Substitutions in a minibinder against odorant-binding protein 32

The surface that this binder covered lay on odorant-binding protein 32 of Pyrrhalta maculicollis. It ran from a loop bearing aromatic and amide side chains across neighbouring helices, where hydrophobic residues sat among charged ones. The 75-residue binder met it mainly with its second and third helices. All the structures and changes in binding that we will look at came from computation, not experiment.

The target sequence: MKFFILFAVCVAAVNCIDDSEFSEKSRNFMKYLHDTCYAQTNVKDEYIEAHKKGNFYVNDISLKKYISCLWTTSKALNANFDLDASLLYGVLPPRVAYYLVPIYMDCAKQVKFTVPFDTPIEEKTFLVNICVYYRNPYEFVFF

The starting binder: MSQREIIEEAKKKAKKIYRKYVKEGKSHEEIQKAFQKLHEKYSKILKKNGHNDESALDLSLAKVIVELQKEEEEN

This is the structural model for those sequences.
């Protein structure tokens, strides 16, 4: 009886990458990252879900710390703010990796070279995520 | 028009839209849709003017969001 138009909102609010497109290894890795960073920051679930849907207007430090924790714990981002492209290619579904990885690399490069050096890592990784979202909002994923 | 001028116009409009929508009590979803529409408009303007650095607009809008958050923290 409850009819949802959720699949019809793929353009507006729903990510167009299905969970089954991720390998089991990738899903387990992302679950590990989530569990680790969720425990460290006590971020609210609704803030994570809002971020996934492109709601960047929740101004919450625990969310920003959760995001930076995902990036650093995965080792996708090193101390020089350089992304590991090979790691990203290995985690993302093959269908989208070849165009999403360059987007992440470009956004991280822009943040690295245009944002002041002493900017907190939480802000830098938050900016990377928003940058990636605007380039392709329908297939936005993050660890 | 130069890339910098186009992006500066986009940033000004993004700030105006955000402040108007907050004053009017618009939802975050309504703000997101307005920012997506603004991004689509200025992406087309950049391309028509021969500019291919699409991430510069993306990051500039992200910086606007962070700027607005910081303004809210100070109040």

Each mutant was made from the best design so far, which we will call the reference, and compared with it. Substitutions always refer to the binder.

1. We began with I to F at position 31, Q to T at 32 and K to H at 63. I31 had rested on the target's Y57, Q32 had hydrogen-bonded to its K53 backbone and Y133, and K63 to its T114. Predicted binding strength seemed far lower than for the reference. No reliable pose emerged, so we could not tell which substitution did the damage.

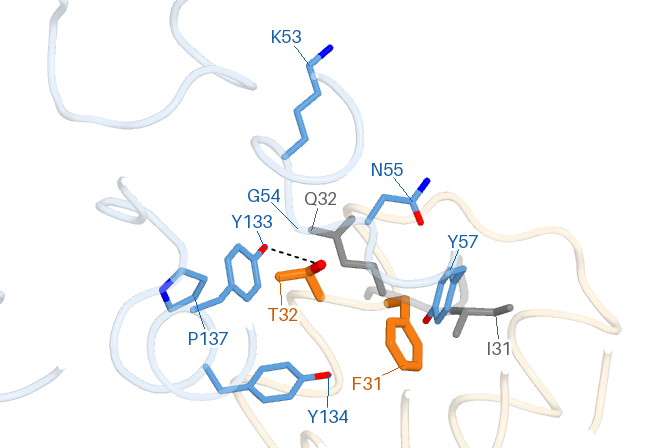
Q to T at 32 and I to F at 31 near target K53, Y57 and Y133, with old side chains gray, new ones orange and target residues blue. Each close-up shows one of several predicted models, with close polar atoms joined by dashes; the text follows the consensus of the predictions, so the two can differ.

2. Next came Q to F at position 32, Q to E at 36 and H to R at 39, all on helix 2. Both glutamines had hydrogen-bonded to the target's Y133, and H39 to its Y134 backbone. Under these substitutions, modelled binding was much worse. F32 lay against target G54, N55 and Y57, E36 only grazed Y133, and R39 touched Y134 without the hydrogen bond. Shedding so much polar contact at once may have been too costly.

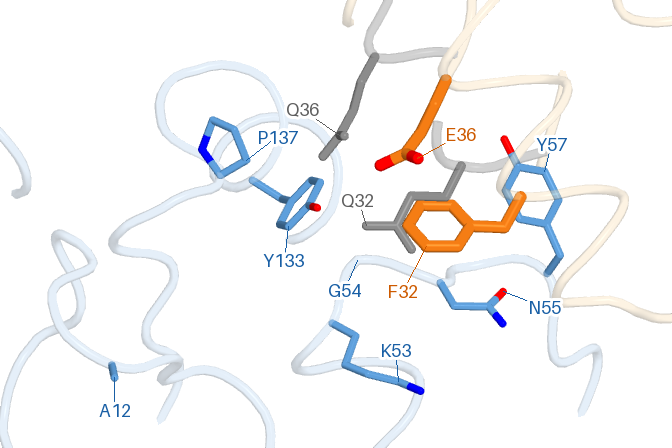
Q to F at 32 and Q to E at 36, with target G54, N55, Y57 and Y133.

3. This mutant combined H to W at position 28, I to V at 65 and Q to L at 69. H28 had hydrogen-bonded to the target's N55, I65 had nestled against its F56, Y57 and I130, and Q69 had bonded to its F56, N59 and K64. The complex was predicted to form far less readily. W28 and L69 still touched the target loop but made no hydrogen bonds, and the shorter V65 hardly reached its neighbours. Both losses plausibly contributed.

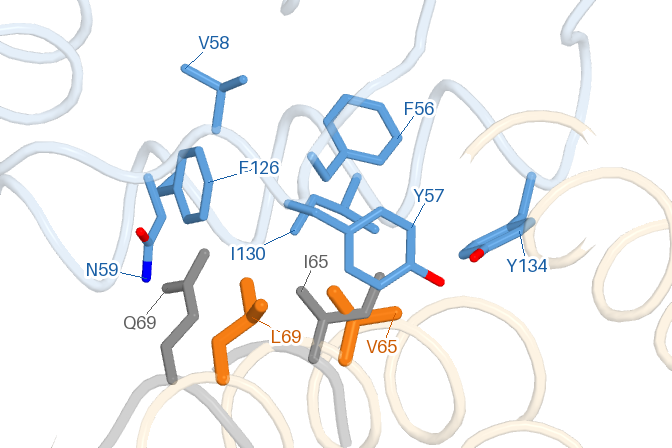
Q to L at 69 and I to V at 65, with target F56, Y57, N59 and I130.

4. On helix 3 we had E to M at position 54, A to W at 62 and E to K at 73. E54 had formed a salt bridge with the target's R135, A62 had sat against its I130, and E73 had hydrogen-bonded to its N59. Computed binding strength fell far below that of the reference. The binder found no convincing placement, perhaps because tryptophan could not fit where a methyl group had been.

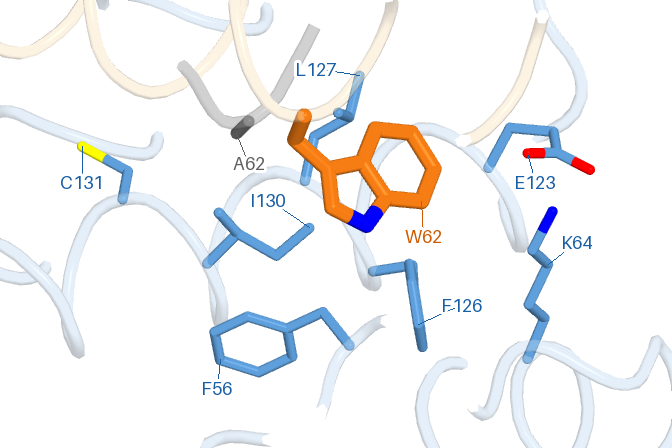
A to W at 62, with target F126, L127 and I130.

5. Here the substitutions were I to L at position 31, Q to I at 32 and Q to N at 69. I31 had touched the target's Y57, while the glutamines had hydrogen-bonded at opposite ends of that loop. Binding was predicted to be much worse. L31 stayed on Y57, and I32 met target G54, N55 and Y133. N69 kept the bond to the F56 backbone but lost those to N59 and K64, and the binder's K70 lost its salt bridge to target E123. The shorter amide may have loosened this end of helix 3.

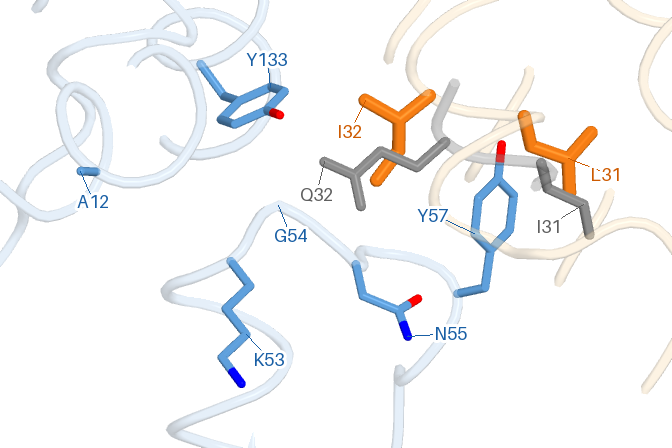
Q to I at 32 and I to L at 31, with target G54, N55, Y57 and Y133.

6. We then had K to R at position 63 and E to K at 73, replacing hydrogen-bond partners of the target's T114 and N59, respectively. In the model, the complex formed much less readily. R63 lay against target V115 and L127, and K73 scarcely met N59. Both hydrogen bonds were gone, suggesting that keeping the positive charge at 63 was not enough.

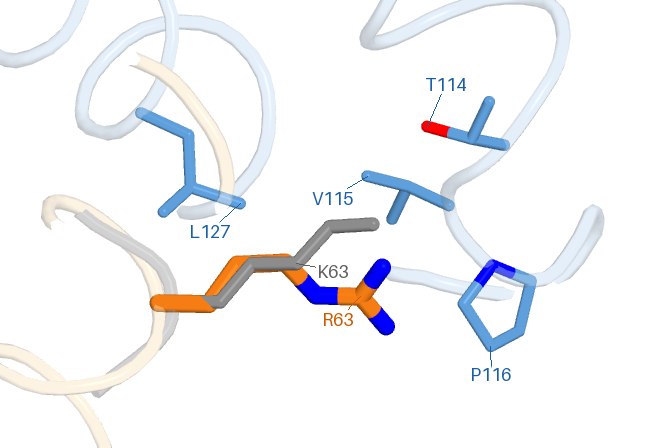
K to R at 63, with target T114, V115 and L127.

7. This mutant carried E to L at position 54 and D to E at 58. Both original acids had paired with the target's R135, and D58 had also touched its C131 and Y134. Expected binding strength was far lower than for the reference. There was no dependable pose to inspect, though the longer glutamate might have crowded a close-fitting spot.

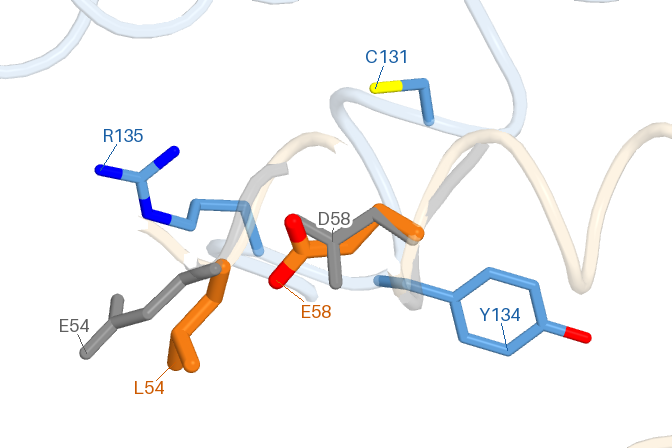
D to E at 58 and E to L at 54, with target C131, Y134 and R135.

8. Next were E to R at position 54, again opposite the target's R135, and V to L at 66, where valine had contacted its E123, F126 and L127. Under this pair, computed binding was much worse. R54 put one positive charge beside another, L66 lost F126, and the binder's E73 let go of target N59. Repulsion and a poorer fit were both plausible causes.

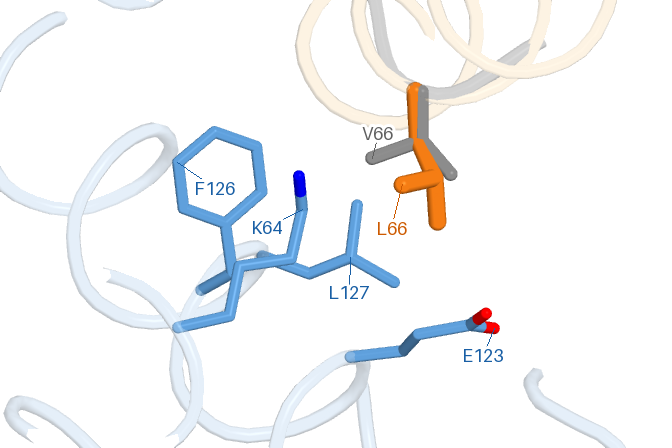
V to L at 66, with target E123, F126 and L127.

9. We moved to Y to I at position 18, I to Q at 31 and E to V at 54. Y18, from helix 1, and I31 had both leaned on the target's Y57, and E54 on its R135. The complex was expected to form far less readily. V54 still touched R135, without a salt bridge, but I18 and Q31 only brushed Y57. Stripping hydrophobic cover from that ring was a likely cost.

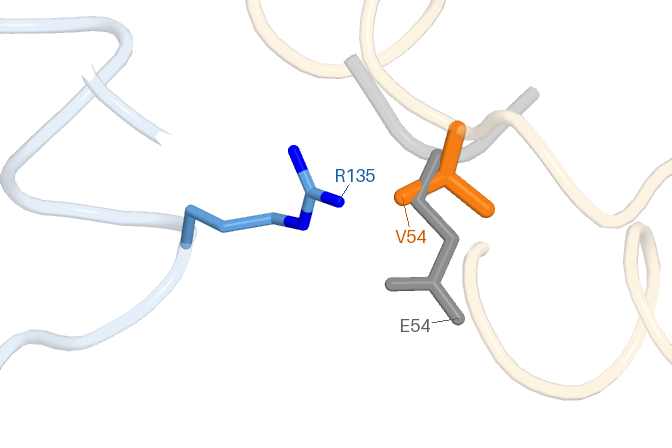
E to V at 54, with target R135.

10. This mutant paired D to S at position 53 with A to I at 62. D53, in the loop before helix 3, had sat near the like-charged target D106, and A62 against target I130. Predicted binding strength dropped far below that of the reference. No trustworthy pose was found. Removing a repulsion should ordinarily help, so suspicion fell on the added bulk at 62.

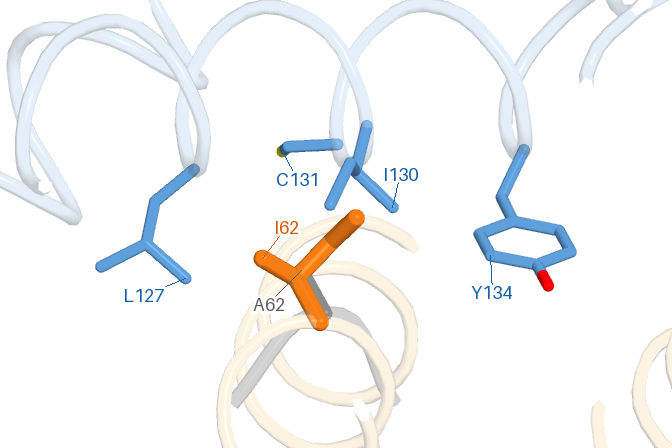
A to I at 62, overlaid on the earlier design's pose, with target L127, I130 and C131.

11. Then came F to W at position 35, I to W at 65 and V to K at 66. F35 had only skimmed the target's Y57 and Y134, whereas I65 and V66 had pressed against its F56 and F126, among others. Modelled binding was much worse. The complex had no well-defined arrangement, possibly because larger rings and a charge overwhelmed this largely hydrophobic patch.

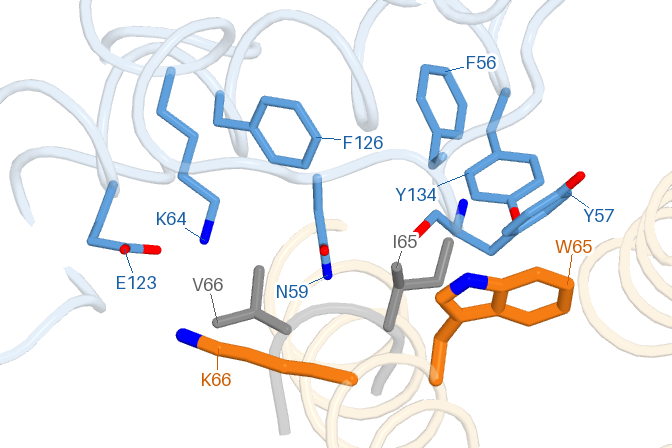
I to W at 65 and V to K at 66, with target F56, Y57, E123 and F126.

12. We returned to the acids paired with the target's R135, with E to P at position 54 and D to A at 58. Upon these substitutions, the complex was predicted to form more readily, and this mutant became the reference. P54 rested on R135, and A58 on C131 and R135. The binder's S55 gained a hydrogen bond to R135, and its D53 one to target Q110. The salt bridges thus appeared dispensable. Proline suits the first turn of a helix and alanine favors helix formation, so they may have steadied helix 3 and let it settle closer, though neither was tested alone.

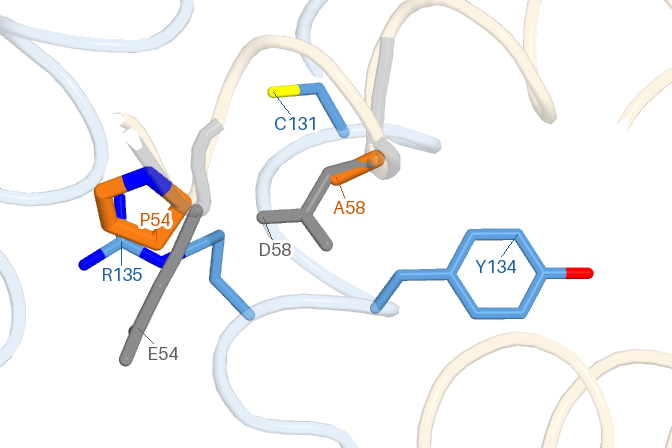
D to A at 58 and E to P at 54, with target C131, Y134 and R135.

13. On this background we had Q to V at position 32, L to H at 61 and A to L at 62. Q32 had by now been hydrogen-bonding to the target's Y57 and Y134, L61 had hardly touched Y134, and A62 had met L127 and I130. Computed binding strength seemed far lower than for the reference. No credible pose appeared, as with each earlier enlargement of A62, which again suggested a lack of room.

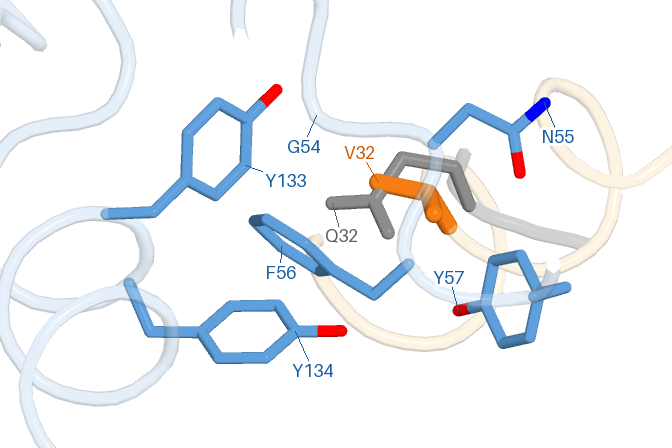
Q to V at 32, overlaid on the earlier design's pose, with target G54, Y57 and Y134.

14. Next came V to K at position 22, which had no lasting target contact, and K to L at 63, which had hydrogen-bonded to the target's T114, including its backbone. Under these substitutions, predicted binding was worse. K22 made no lasting contact either, L63 settled on target L127, and the binder's S55 lost its bond to target D106. Hydrophobic contact apparently did not replace the lysine's hydrogen bonds, although K22 could have contributed.

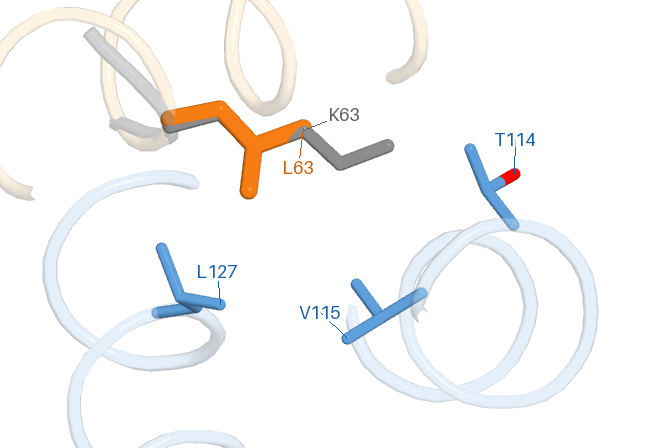
K to L at 63, with target T114, V115 and L127.

15. V to K at position 22, away from the interface, was then joined by H to R at 39, where histidine had lain against the target's Y134. The modelled complex formed far less readily. R39 added a hydrogen bond to the Y134 backbone, while binder residues Q32, S55 and A62 lost contacts with target G54, D106 and L127, respectively. These scattered changes did not clearly explain so large a drop.

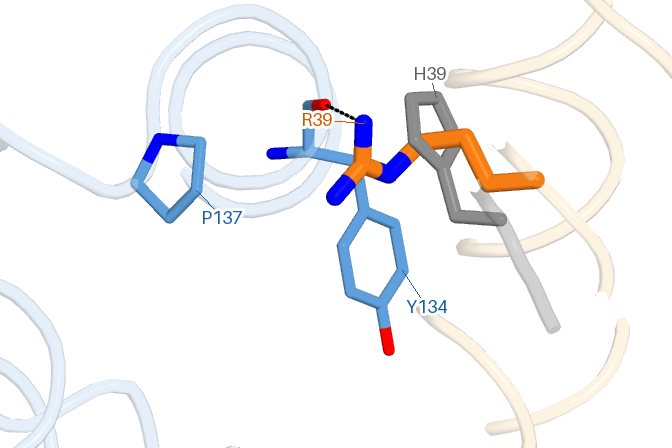
H to R at 39, with target Y134 and P137.

16. This mutant combined S to G at position 27, I to L at 31 and Q to I at 32. S27, in a loop, had made no stable target contact, I31 had touched the target's Y57, and Q32 had hydrogen-bonded to its Y57 and Y134. Predicted binding strength was higher than for the reference, and all three were kept. L31 stayed on Y57, while I32 lay along G54, N55 and Y57. Hydrophobic cover of that loop may have helped, or glycine may have eased the binder's turn. The same L31 and I32 had appeared in mutant 5, which pointed toward N69 as the problem there, although the backgrounds also differed.

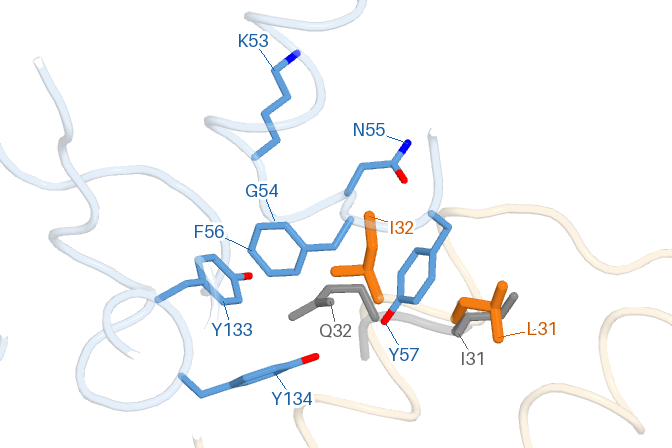
Q to I at 32 and I to L at 31, with target G54, N55 and Y57.

Mutant 16 was the best design overall, with a confidently modelled interface and better predicted binding than the start. It carried G27, L31, I32, P54 and A58.

The final binder: MSQREIIEEAKKKAKKIYRKYVKEGKGHEELIKAFQKLHEKYSKILKKNGHNDPSALALSLAKVIVELQKEEEEN

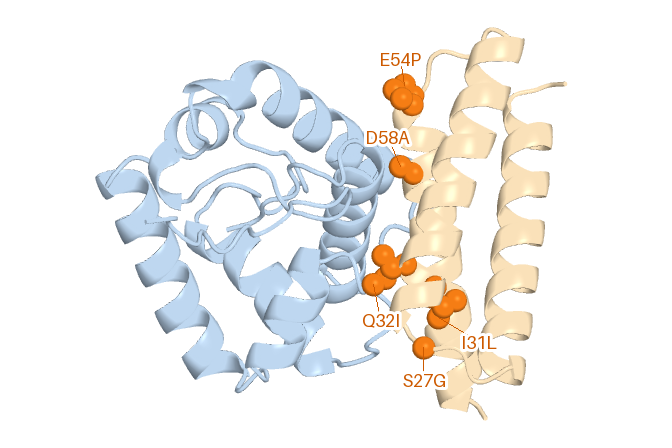
The final complex, with the target pale blue, the binder pale orange and side chains that differ from the start as orange spheres.

So what did this target want from a binder? Substitutions always came in groups, so each position's role remained an inference. The predictions favored hydrophobic cover for the target's Y57, supplied by binder Y18, L31, I32 and I65. Along helix 3, they favored proline at 54 and alanine at 58 against target R135, a small alanine at 62, and medium-sized hydrophobic residues at 59, 65 and 66 facing target V111, F56, F126 and L127.

Around that core, they favored keeping polar partners: binder H28 for target N55, S55 for D106 and R135, K63 for T114, K70 for E123, E73 for N59, and a full-length glutamine at 69 for F56, N59 and K64. What they argued against was bulk at 62, resizing 65 or 66, arginine at 39, a positive charge facing R135, and giving up the hydrogen bonds at 63 and 69.